# Editing a nanobody against Legionella CheW

The target is the chemotaxis protein CheW from Legionella: MPNRSSLSLKIKEQQLVQLIVFRTGNEEFCIPIHDAQEIIKVVPITPIPDSPYFMRGLINVRGDVVAIIDIKTLFFLPAADNDNPKHIIITKQKSGIFGLMVDEVVEVLRVSGADINQNPSSLINIHEKYVNGVVIDENRLIILLDLASILAQEELIKLSAVERT

The starting nanobody is: QVQLVESGGGLVQPGGSLRLSCAASGFTFSDSHMTWVRQAPGKGPEWIATIYLEGLKSYDDSTKGRFTISRDNAKNTLYLQMTSLKPEDTALYYCAKGYDGKAQPGSLDFEYRGPGTQVTVSS

Residues are numbered sequentially along each chain, not by an antibody scheme. The site on CheW consists mostly of strands. The nanobody's CDR2 loop covers a patch running from CheW's I33 to I39, while CDR3 forms backbone hydrogen bonds with the target strand carrying V106 and V108. In CDR1, D31 makes a salt bridge with CheW's R110.

Every structure and effect on binding described here is computed rather than measured.

## Trial 1: G101->W + A103->N

G101->W + A103->N is predicted to be severely damaging. In the starting design, these CDR3 residues bond through their backbones to CheW's V108 and V106, respectively, but the variant has no reliable placement. Larger side chains may keep the backbones apart, though either swap could be responsible.

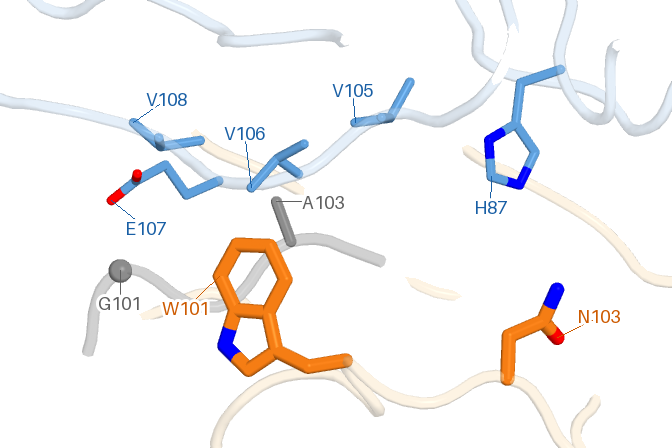
G101->W + A103->N laid onto the earlier pose, with old side chains gray, new ones orange, and CheW's H87 and V105 to V108 blue. Throughout, dashed lines are the polar contacts of just the one model drawn; the text goes by what most predictions agree on, which may be fewer bonds.

## Trial 2: L56->D + K102->Q

The prediction for L56->D + K102->Q is heavily damaging. L56 in CDR2 nestles against CheW's I33 and A36 to I39, whereas K102 in CDR3 only grazes the target. The variant finds no convincing fit, plausibly because aspartate brings a negative charge to a partly hydrophobic patch beside CheW's E38.

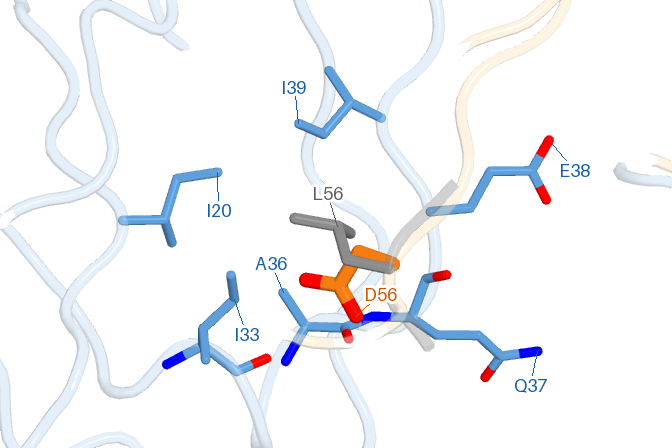
L56->D on the earlier pose, among CheW's I20, I33 and A36 to I39.

## Trial 3: S58->K + Y59->F

Together, S58->K + Y59->F are expected to be very damaging. In CDR2, S58 hydrogen-bonds to the backbone of CheW's I39, and Y59 leans on the target's R62. After the swaps, the pose is uncertain. A long lysine may be unable to reproduce serine's close-range bond, although the lost tyrosine hydroxyl could also matter.

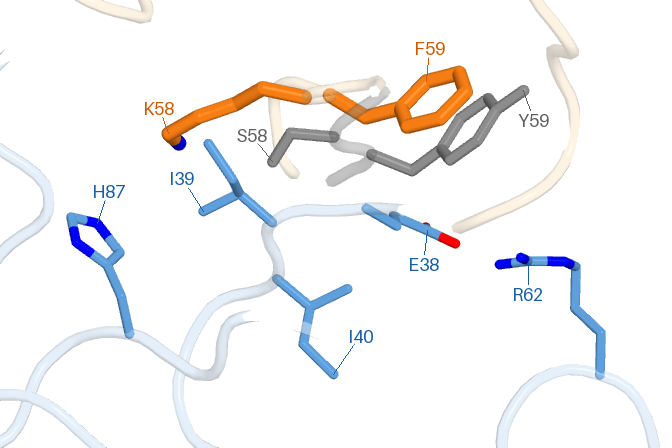
S58->K + Y59->F beside CheW's E38, I39, I40, R62 and H87.

## Trial 4: L56->H + S58->N

L56->H + S58->N is computed to be strongly damaging. Both original residues touch CheW's I39, and no dependable pose emerges without them. Histidine is more polar than leucine and asparagine is bulkier than serine, so either might spoil the fit.

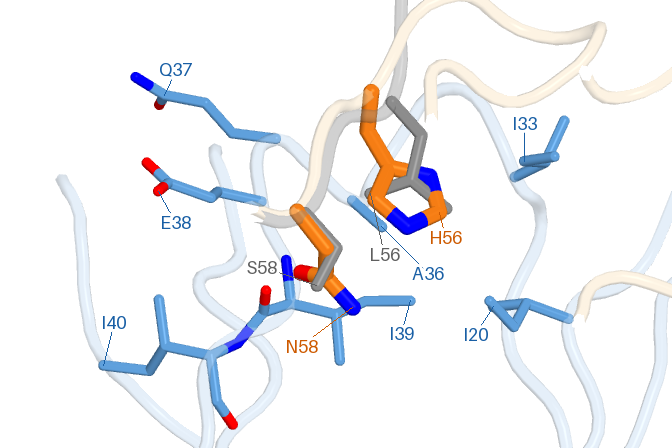
L56->H + S58->N on the earlier pose, near CheW's I20, I33 and A36 to I40.

## Trial 5: L53->Y + L56->Y

The pair L53->Y + L56->Y is predicted to be severely damaging. L53 rests on CheW's Q18, and L56 on the patch around I33. The variant cannot be placed with confidence, which suggests that a rigid aromatic ring fits poorly in at least one of these CDR2 positions.

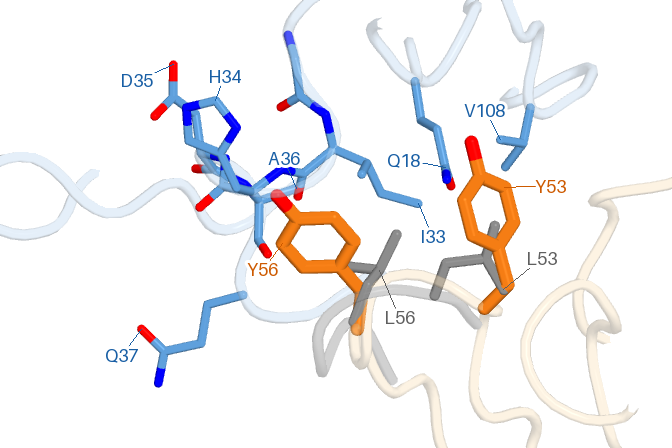
L53->Y + L56->Y on the earlier pose, with CheW's Q18, P32 to Q37 and V108.

## Trial 6: L56->W + G101->Y

For L56->W + G101->Y, the expected effect is highly damaging. Leucine's packing around CheW's I33 and glycine's backbone bond to V108 give way to an unresolved pose. Crowding in either loop is a reasonable explanation. The starting design remains the running best.

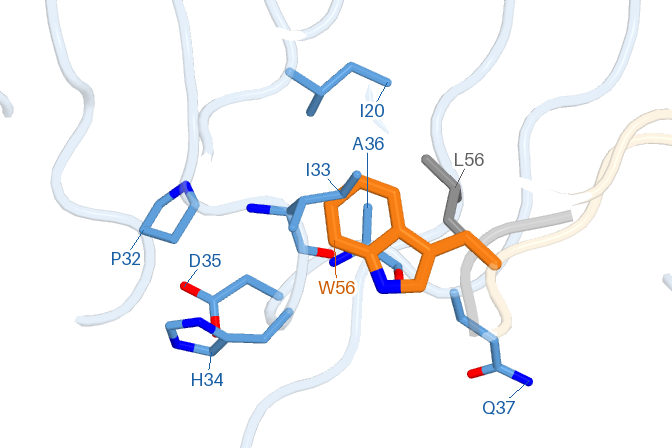
L56->W on the earlier pose, against CheW's I20 and P32 to Q37.

## Trial 7: G101->A

G101->A is predicted to be advantageous, and it becomes the running best. The backbone partner of position 101 moves from CheW's V108 to R110, and that of A103 from V106 to V108, so CDR3 appears to slide along the target strand. The nanobody's L56 gains contact with CheW's I20, while Q104 loses its hydrogen bond to the target's E104. Alanine restricts the backbone while adding little bulk, which may favor this alignment.

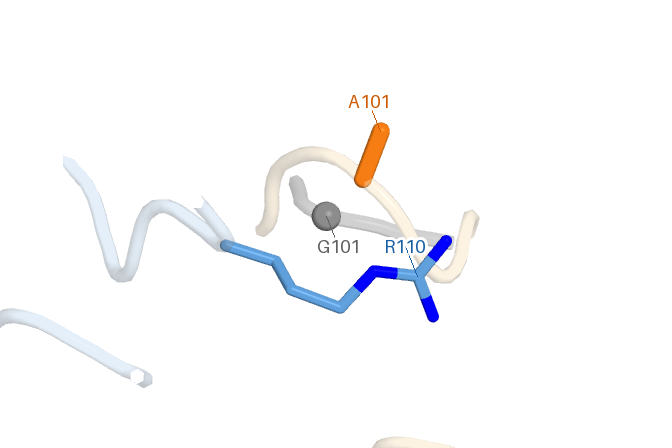
G101->A beside CheW's R110, with the old binder laid onto the new pose.

## Trial 8: S58->W

Against the new running best, S58->W is computed to be damaging. Serine touches CheW's I39, and tryptophan extends that contact to H87 and V105. Meanwhile, the nanobody's P105 trades the target's V105 for V106, and Y52 picks up CheW's I33. The ring may displace P105, but the contacts do not clearly explain the loss.

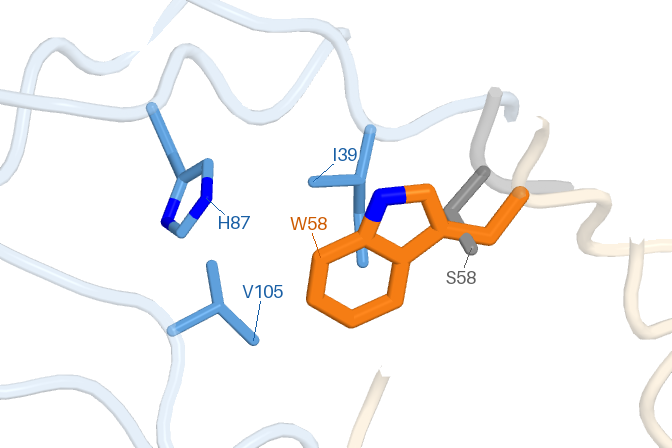
S58->W with CheW's I39, H87 and V105.

## Trial 9: H33->W + L53->W

H33->W + L53->W is expected to be heavily damaging. H33 in CDR1 only brushes CheW's Q18 and V108, while the nanobody's L53 sits against that same Q18. No trustworthy pose results, perhaps because this corner lacks room for such large rings.

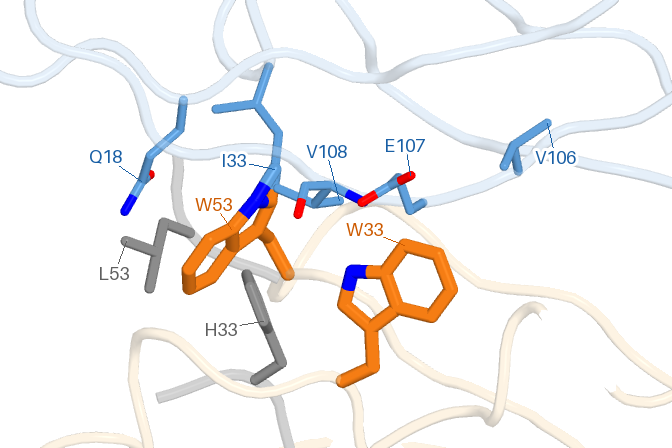
H33->W + L53->W near CheW's Q18, I33 and V106 to V108.

## Trial 10: Y52->F + A103->V

The prediction for Y52->F + A103->V is advantageous, and both swaps join A101 in the running best. F52 in CDR2 keeps tyrosine's contact with CheW's V108 and adds I33, while V103 retains the backbone bond to V108. The nanobody's K102 gains a salt bridge with CheW's E107, although S58 and Y59 lose their contacts with the target's I39 and R62.

Dropping a hydroxyl may suit the hydrophobic surroundings of position 52, and valine generally favors a strand conformation. Neither swap is tested alone, so the credit cannot be divided.

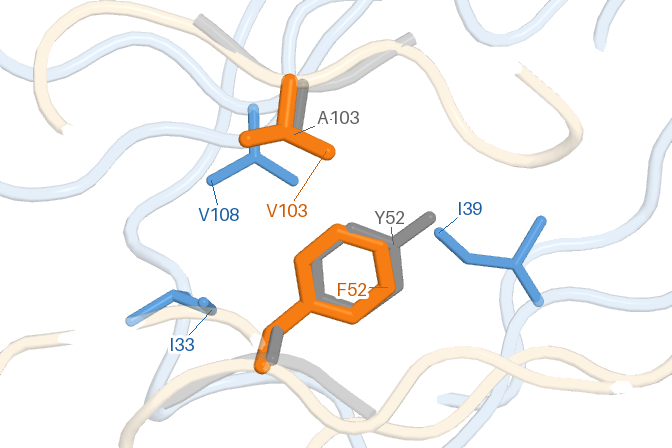
Y52->F + A103->V with CheW's I33, I39 and V108.

## Trial 11: L56->V + Q104->K

L56->V + Q104->K is predicted to be strongly damaging. L56 fills the patch lined by CheW's I20, I33 and I39, and Q104 in CDR3 skims the target's V106 and E107. Neither replacement holds a consistent contact. The pose shifts, and the nanobody's E54 and K57 lose backbone hydrogen bonds to CheW's K92 and Q37. Valine may be too short to anchor CDR2, but the lysine could contribute too.

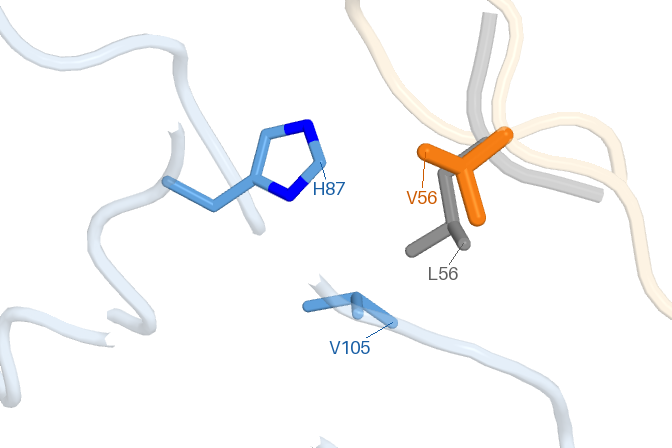
L56->V with CheW's H87 and V105, the old binder laid onto the new pose.

## Trial 12: G55->S + K57->S

In CDR2, G55->S + K57->S is computed to be very damaging. G55 hardly meets CheW's Q37, while K57 pairs its backbone with the target's Q37 and I39. The variant has no well-defined pose. Serine could make the same backbone bonds, so the cause may be a change in loop shape, perhaps from losing glycine's flexibility.

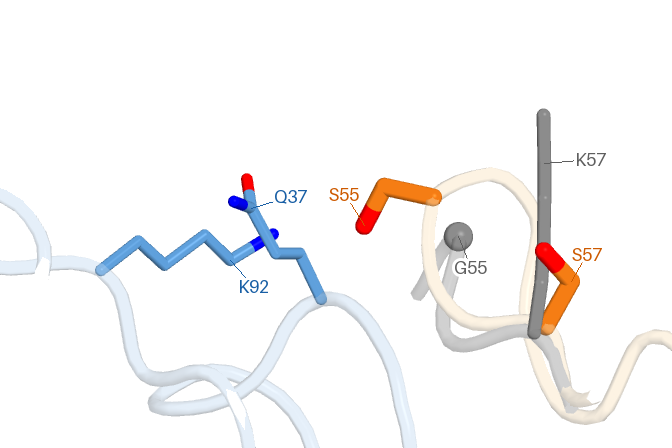
G55->S + K57->S on the earlier pose, near CheW's Q37 and K92.

## Trial 13: Q104->Y

The swap Q104->Y is expected to be severely damaging. Glutamine makes only glancing contact with CheW's V106 and E107, yet tyrosine alone leaves the nanobody without a reliable placement. Those light contacts do not explain so large an effect.

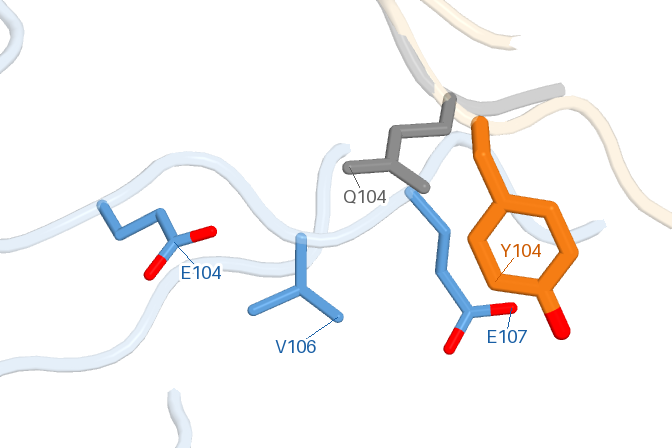
Q104->Y beside CheW's E104, V106 and E107.

## Trial 14: L56->V + K102->I

L56->V + K102->I is predicted to be highly damaging. In the running best, K102 lies along CheW's E107 and L109 and forms salt bridges with E107 and D137, despite the target's positive R140 nearby. Isoleucine removes that charge, and valine shortens the side chain reaching toward CheW's I20. Either could explain why no convincing pose remains.

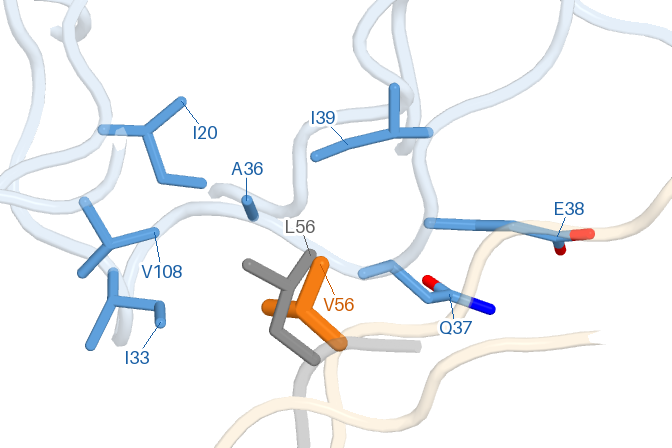
L56->V among CheW's I20, I33, A36 to I39 and V108.

## Trial 15: G55->Q + Q104->L

The computed effect of G55->Q + Q104->L is heavily damaging. Both original residues sit at the fringe of the interface, by CheW's Q37 and by V106 and E107, respectively. The variant's pose is uncertain. Direct contacts offer little explanation, so these positions may help shape their loops.

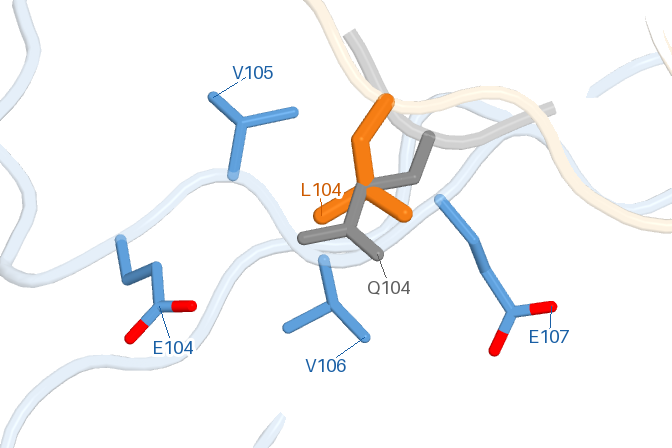
Q104->L next to CheW's E104 to E107.

## Trial 16: V103->W

V103->W is predicted to be damaging, so valine stays. Tryptophan keeps the backbone bond to CheW's V108 and also presses against that residue, while the nanobody's Y59 gains the target's E38. However, F52, L53 and K102 lose their packing against CheW's I33, Q18 and E107, respectively. The large ring seems to gain local contact at the expense of the wider fit.

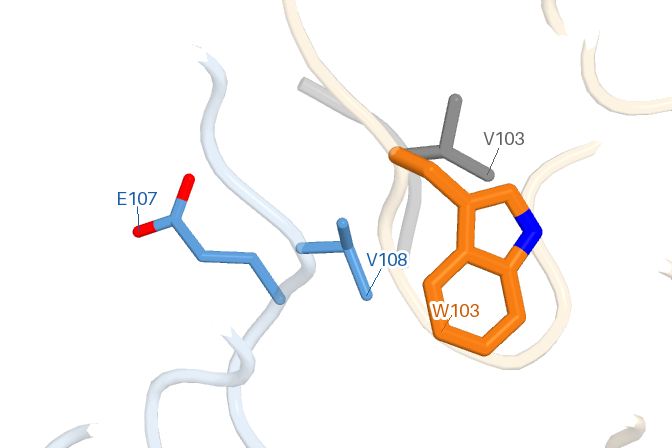
V103->W with CheW's E107 and V108.

## The final design: Y52->F + G101->A + A103->V

The overall best comes from trial 10, and its combined swaps are predicted to be strongly advantageous over the start: QVQLVESGGGLVQPGGSLRLSCAASGFTFSDSHMTWVRQAPGKGPEWIATIFLEGLKSYDDSTKGRFTISRDNAKNTLYLQMTSLKPEDTALYYCAKGYDAKVQPGSLDFEYRGPGTQVTVSS

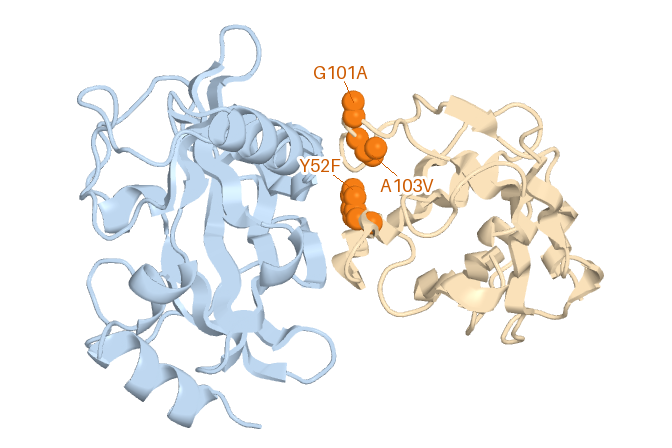
The final complex, with CheW pale blue, the nanobody pale orange, and Y52->F + G101->A + A103->V as orange spheres.

## What CheW wants from a binder

The predictions favor a CDR3 that pairs backbone to backbone with CheW's V108 and R110, using compact side chains: alanine at 101 and valine at 103. Between them, a positive K102 meets the target's E107 and D137, and nearby P105 rests on CheW's V105 and E107.

In CDR2, they favor closely fitted hydrophobic residues. Phenylalanine at 52 spans CheW's I33 and V108, leucine at 53 meets Q18, and leucine at 56 fills the patch around I20, I33 and I39. The nanobody's E54 and K57 add backbone hydrogen bonds. Every variant replacing L56 fares far worse in the predictions, although each also carries a second swap.

The predictions argue against tryptophan at binder positions 58 and 103 and tyrosine at 104. Less directly, they discourage large rings at 33, 53 and 101, and replacing G55. Overall, they favor small adjustments that preserve backbone pairing over bulk added for extra contact.